# Reshaping a nanobody against a fungal Pop8-like protein

The target was a ribonucleases P/MRP subunit Pop8-like domain-containing protein from Agaricomycetes, possibly a single domain of it. Its site combined an exposed strand edge, a neighbouring polar patch and a largely hydrophobic stretch near the C-terminus.

Target sequence: MQALKSSYHYIRFSVTPASLDGLTIRKTIQDALLQSFGLVSANIYMDVLWLAEDGSEVVVRVGESDVSKIMVAAATSTSSPRLSVVKESPFLPSLLQGNS

Starting nanobody: QVQLVESGGGLVQPGGSLRLSCAASGFDRGTYEELYMGWFRQAPGQGLEAVAAISISSGSIYYADSVKGRFTISRDNSKNTLYLQMNSLRAEDTAVYYCAAIAVPRDQEYNLKIYWGQGTLVTVSS

Structure prediction before any mutation:
Amino acid sequence: MQALKSSYHYIRFSVTPASLDGLTIRKTIQDALLQSFGLVSANIYMDVLWLAEDGSEVVVRVGESDVSKIMVAAATSTSSPRLSVVKESPFLPSLLQGNS
Amino acid sequence: QVQLVESGGGLVQPGGSLRLSCAASGFDRGTYEELYMGWFRQAPGQGLEAVAAISISSGSIYYADSVKGRFTISRDNSKNTLYLQMNSLRAEDTAVYYCAAIAVPRDQEYNLKIYWGQGTLVTVSS
Repeated sequence: MQALKSSYHYIRFSVTPASLDGLTIRKTIQDALLQSFGLVSANIYMDVLWLAEDGSEVVVRVGESDVSKIMVAAATSTSSPRLSVVKESPFLPSLLQGNS
Repeated sequence: QVQLVESGGGLVQPGGSLRLSCAASGFDRGTYEELYMGWFRQAPGQGLEAVAAISISSGSIYYADSVKGRFTISRDNSKNTLYLQMNSLRAEDTAVYYCAAIAVPRDQEYNLKIYWGQGTLVTVSS
């Protein structure tokens, strides 16, 4: 093991219906985590790095160990907006491709 | 401000080699929590593809599966020039290649910034 390795992971979600408000995205994910995994998981670190101008996509940064929880919570959430995983990666530039 | 200037593109035969360079300037390291530099490409009628990138913060390197073993990304020890060594070139490598810097500023909401060069054309043809 290297002495230092990345502790972050990045998820690109599609957002339906579109949302231009990062607080709405953050709250949606927190509520989904609460519903699926309880209160401690609702406070998992997550940072919204980027929102598309049309509100149709978002990129979030999370801890490496929490990726699975966040993806499961988004996939099982019934609230709006719906967040569907387009791609995830420990390496941010690989998410910035123009196709999915 | 931030500037990225690519060079080294051109016409080359299949199996040939090219070396792309990207001179970067205008970065204030104290402003960014994370910084990556890399190469993206776009062939006519296709979407943008991430080819190779390096994390300035950690030194980690990414390659697209289509270029692994043939392309090598590297940086000058001065940290202001990024290179892409492209060996065993194929017709499908024909594209405009863009240098990019991908930065996460430490103090802003929705804070991802992407800086692009103007692109350099690589044509692989008999």

All structures were computed rather than measured, so every effect on binding is a prediction. Residues are numbered sequentially along each chain, not by an antibody scheme. Each candidate was built from and compared with the current lead, initially the starting nanobody.

## The strand edge and the hydrophobic stretch

The first candidate combined S55V and L112I. Binder Ser55 in CDR2 had rested against target Phe91, while Leu112 in CDR3 touched target Leu49 and Trp50 and shared a backbone hydrogen bond with Leu49. Predicted binding was greatly reduced, and no reliable complex emerged. Both new side chains branch close to the backbone and may have fitted poorly, but their effects could not be separated.

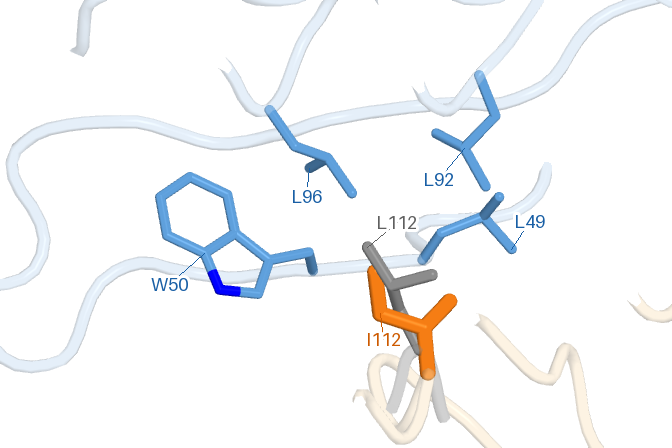
L112I is shown near target Leu49, Trp50, Leu92 and Leu96, with the old side chain gray, the new one orange and target residues blue. The close-ups each come from a single predicted structure, whose polar contacts are dashed; the text counts only contacts that most of the models share.

Next came Y36L with Y62K. Binder Tyr36 in CDR1 had hydrogen-bonded to target Tyr10 and covered Phe91, Leu92 and Pro93; Tyr62 in CDR2 met target Phe91 and Ser94. The pair was predicted to diminish binding sharply, leaving the nanobody's position uncertain. Removing both rings around target Phe91 probably cost too much nonpolar contact.

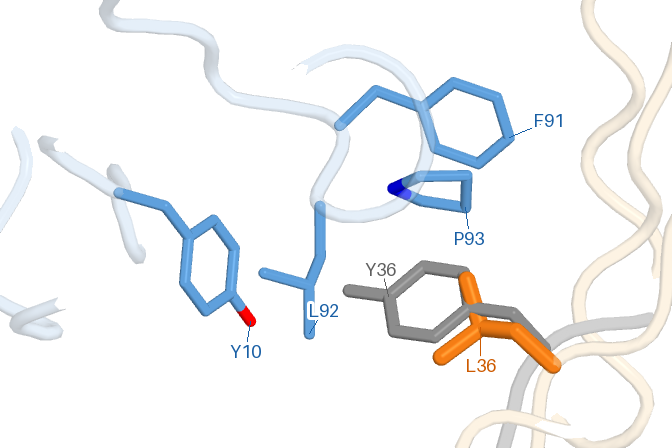
Y36L is shown beside target Tyr10, Phe91, Leu92 and Pro93.

Y110G removed a CDR3 side chain that had touched target Gly22 and Val48 and hydrogen-bonded to the Gly22 backbone. Predicted binding was essentially unchanged, and the swap was not kept. Gly110 formed a backbone hydrogen bond with target Val48, perhaps offsetting the lost ring.

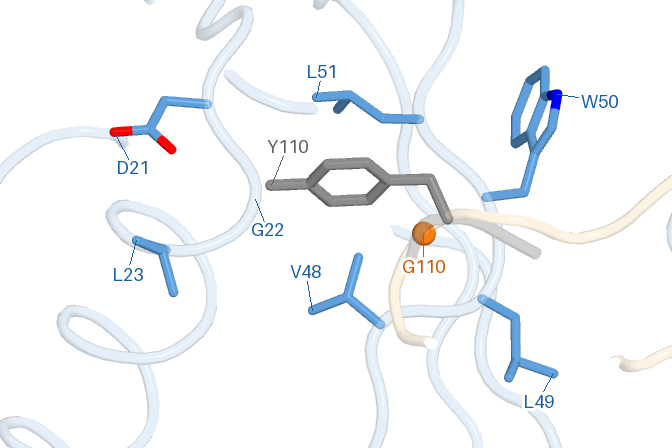
Y110G appears with target Gly22, Val48 and their neighbours.

Y62F and L112F put phenylalanine where the binder's tyrosine had met target Phe91 and Ser94, and where its leucine had met target Leu49 and Trp50. Predicted binding fell steeply. There was no dependable model to inspect, though a ring at binder position 112 may have crowded the strand pairing.

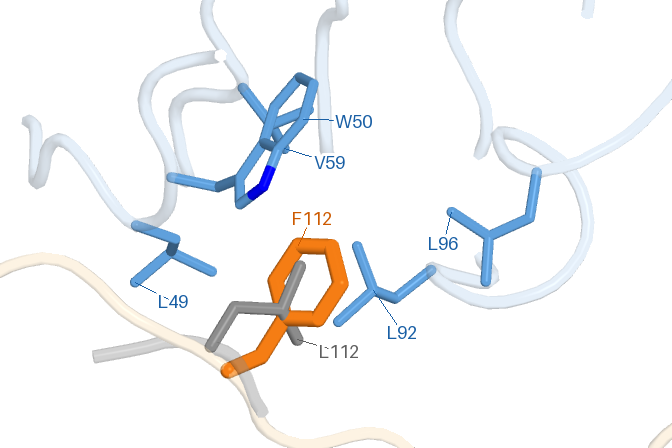
L112F is drawn among target Leu49, Trp50, Val59, Leu92 and Leu96.

Another candidate paired E34T with Y110L. Binder Glu34 had formed a salt bridge with target Arg61 and a hydrogen bond with Tyr10, while binder Tyr110 lay against target Gly22 and Val48. These swaps were predicted to diminish binding severely, and no clear docking remained. Since position 110 had tolerated glycine, the lost carboxylate seemed the likelier cause, although leucine could have brought its own problem.

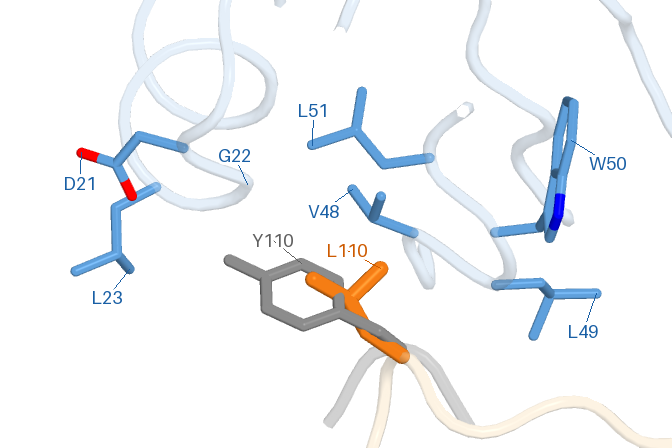
Y110L is shown near target Gly22, Val48 and Leu51.

Y36V and Y62V replaced the binder tyrosines flanking target Phe91, including the hydrogen-bond partner of target Tyr10. Predicted binding was much reduced, with no trustworthy placement. Short valines probably could not cover the surface that the rings had covered together.

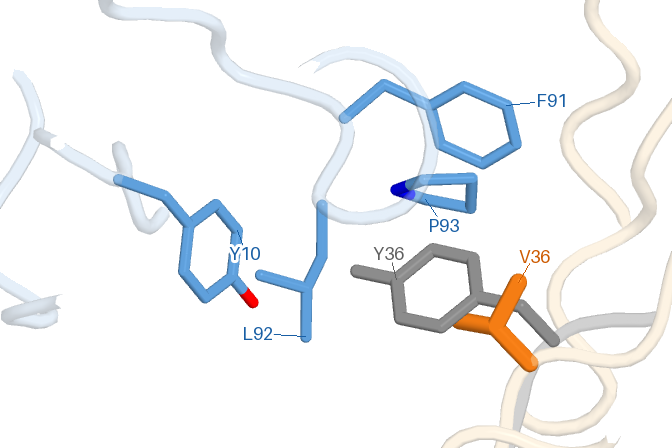
Y36V appears beside target Tyr10, Phe91, Leu92 and Pro93.

L112R changed only the binder leucine lying against target Leu49 and Trp50. This alone was predicted to diminish binding greatly. No convincing complex formed, suggesting that a long, charged side chain did not suit these nonpolar surroundings.

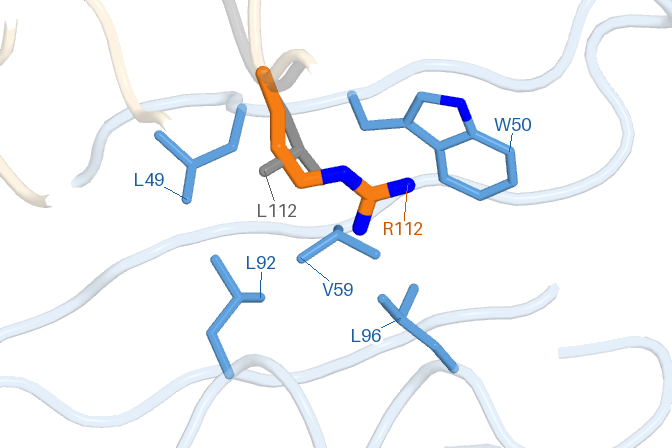
L112R is shown with target Leu49, Trp50, Val59, Leu92 and Leu96.

L112Y offered the same target pair, Leu49 and Trp50, an aromatic partner. Again predicted binding dropped sharply, and the interface could not be resolved. Tyrosine is uncharged, so size and shape probably mattered here too.

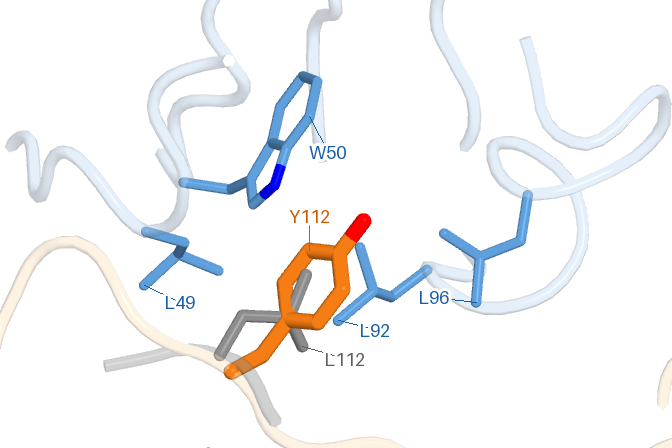
L112Y is drawn near target Leu49, Trp50, Leu92 and Leu96.

## The polar patch and the CDR3 loop

E33D and I102V each shortened a binder side chain. Glu33 had made a salt bridge with target Arg61, and Ile102 sat against target Leu92, Pro93 and Leu96. Predicted binding held about level, so the starting nanobody remained the current lead. Both replacements kept those contacts, and binder Glu34 also reached target Tyr8. Preserving charge at one position and hydrophobicity at the other apparently sufficed.

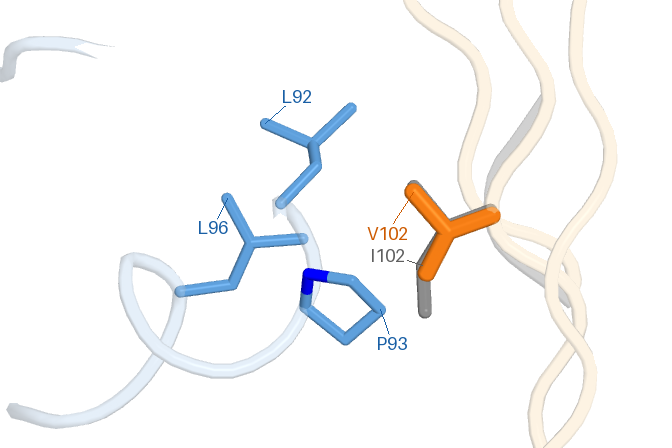
I102V is shown with target Leu92, Pro93 and Leu96.

S57A was tried with N111P. Binder Ser57 had no persistent target contact, whereas Asn111 shared a backbone hydrogen bond with target Leu49. Predicted binding improved, and this candidate became the current lead. Pro111, which lacks a backbone NH, lost that bond and leaned against target Leu49 instead. Binder Val104 lost its contact with that leucine, while Glu34 settled against target Tyr10. Proline may have stiffened CDR3 in a useful shape, but a contribution from Ala57 could not be excluded.

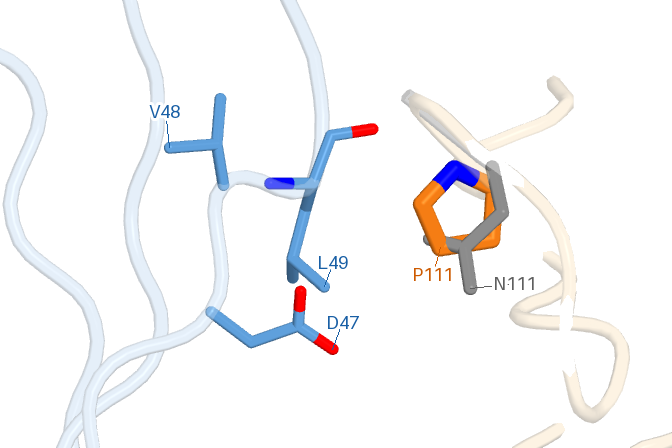
N111P appears alongside target Asp47, Val48 and Leu49.

## Around the target's C-terminal helix

Y36F and L112E removed the binder hydroxyl that had bonded to target Tyr10 and replaced the leucine beside target Leu49 and Trp50 with an acid. Predicted binding was heavily reduced, and no stable arrangement was found. A carboxylate in nonpolar surroundings was the more plausible cause, given the earlier single swaps at position 112.

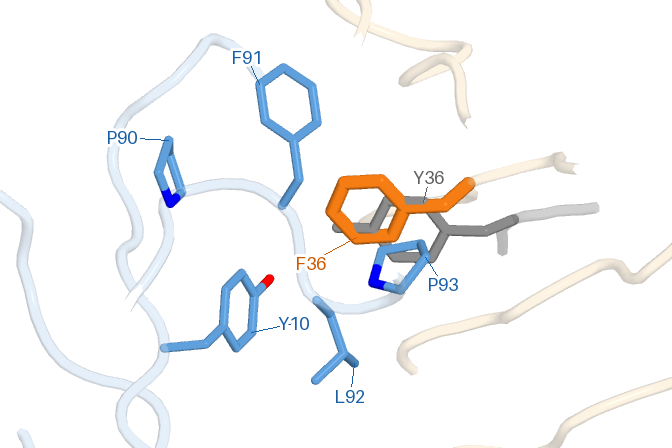
Y36F is drawn with target Tyr10 and Pro90 through Pro93.

Y36W came with I114V. Binder Tyr36 had bonded to target Tyr10 and covered Phe91, Leu92 and Pro93, while binder Ile114 touched target Leu96. Together they were predicted to boost binding, and both were carried forward.

Trp36 kept the hydrophobic contacts without the hydrogen bond, and Val114 only grazed target Leu96. Binder Glu33 gained a hydrogen bond to target Tyr8, framework Phe40 reached target Pro93, and binder Ala53 parted from target Phe91. The broader indole may have suited this surface better, though neither swap was tested alone.

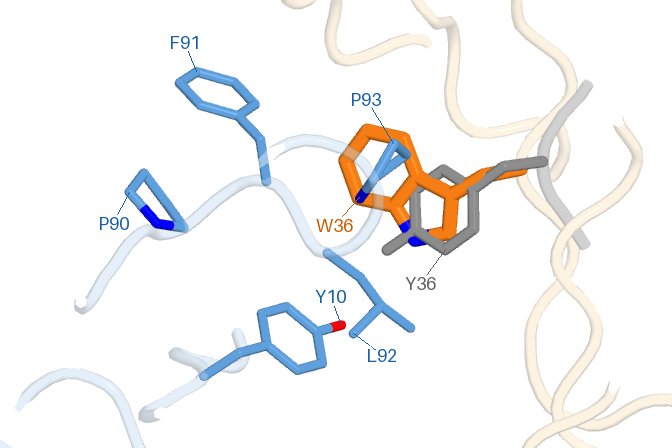
Y36W is shown beside target Tyr10 and Pro90 through Pro93.

## The rim and the adjoining core

P105L altered a CDR3 residue that had no lasting contact with the target. Predicted binding was improved, making this the current lead. Leu105 made no steady contact either, while binder Glu33 lost its bond to target Tyr8 and Glu34 packed less closely with target Tyr10. The contacts did not explain the gain; altered loop geometry was one possibility.

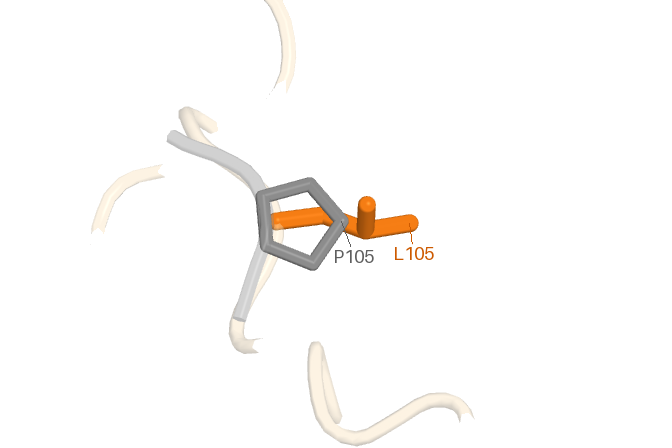
P105L is shown with no target residue near enough to draw.

Y62V, now alone, trimmed the binder ring beside target Phe91 and Ser94. There was little change in predicted binding, and Tyr62 stayed. Val62 retained only the Phe91 contact. Binder Tyr110 gained target Trp50 and Leu112 gained target Val59 and Leu92, whereas Glu34 lost target Tyr8 and Trp36 lost target Leu92. These shifts may have balanced out, making the ring dispensable in this background.

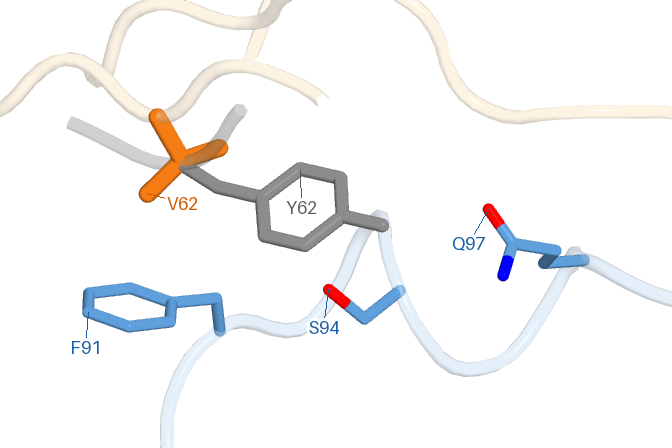
Y62V appears with target Phe91, Ser94 and Gln97.

Y62F was combined with Y110R. Binder Tyr62 had met target Phe91 and Ser94; Tyr110 had touched target Gly22, Val48 and Leu51 and bonded to the Gly22 backbone. Predicted binding was reduced, and the current lead stood. Phe62 kept its partners, while Arg110 bonded to the backbone of target Leu20 and otherwise retained only Leu51. That rearrangement was the likelier cost, though the glycine result argued against blaming the missing ring alone.

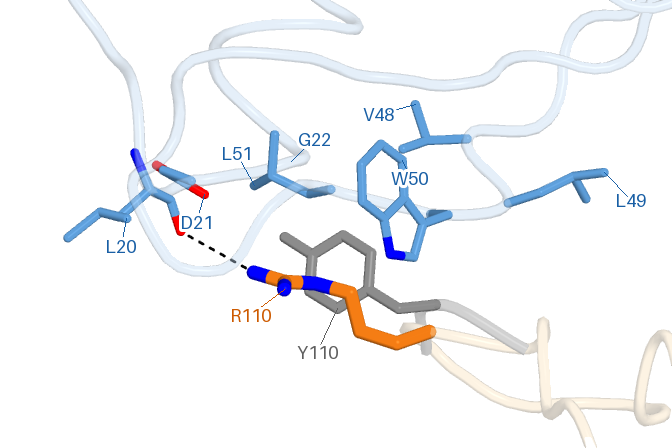
Y110R is drawn near target Leu20, Gly22, Val48 and Leu51.

I102Y and L112S changed the binder isoleucine over target Leu92, Pro93 and Leu96 and the leucine against target Leu49 and Trp50. The combination was predicted to diminish binding drastically and gave no credible complex. Tyrosine may have been too bulky, serine too small and polar, or both.

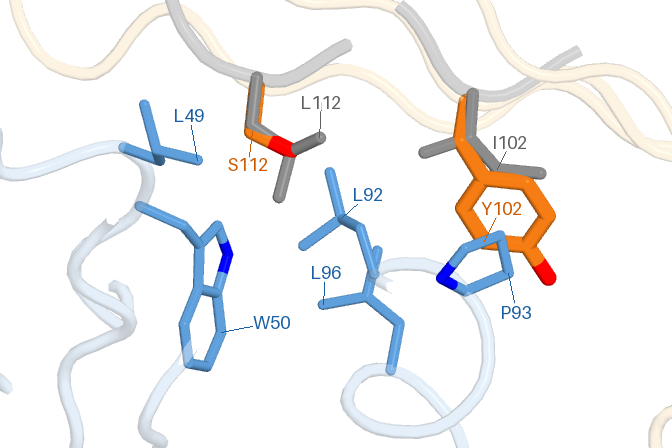
I102Y and L112S are shown among target Leu49, Trp50, Leu92, Pro93 and Leu96.

## The whole interface

The best design was the P105L candidate, which also carried Y36W, S57A, N111P and I114V. Its predicted binding was greatly improved over the start, and its interface was modelled with confidence.

Final nanobody: QVQLVESGGGLVQPGGSLRLSCAASGFDRGTYEELWMGWFRQAPGQGLEAVAAISIASGSIYYADSVKGRFTISRDNSKNTLYLQMNSLRAEDTAVYYCAAIAVLRDQEYPLKVYWGQGTLVTVSS

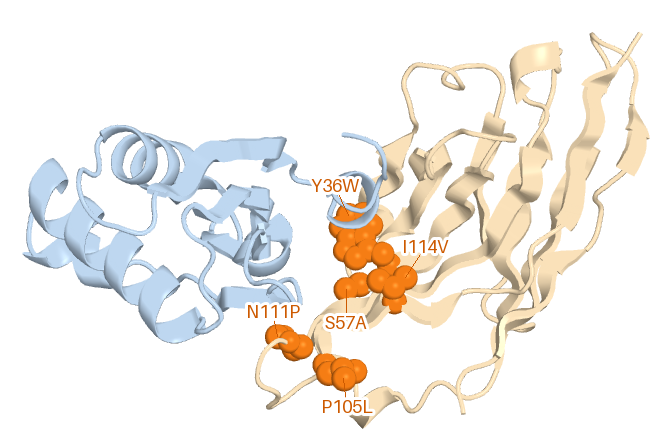
The final complex is shown with the target pale blue, the binder pale orange and side chains that differ from the start as orange spheres.

Along the strand edge, the predictions favored binder Leu112, backbone-paired with target Leu49 and nestled against Trp50. Every candidate replacing it fared far worse, although only arginine and tyrosine were tested alone. Proline at 111, introduced with Ala57, and leucine at 105 were also favored in this loop.

Over the target's Phe91 to Leu96 stretch, the models favored a large aromatic at binder position 36, best as tryptophan alongside Val114, and a branched aliphatic at 102. Framework Phe40 added nonpolar contact, while binder Leu48 and Ala50 held target Gly98 and Gln97. Acids at binder positions 33 and 34 complemented target Arg61.

Binder positions 62 and 110 each tolerated a smaller residue. The predictions argued against charge or extra bulk at 112 and, less directly, against losing the acid at 34 or shrinking the aromatics at 36 and 62 together.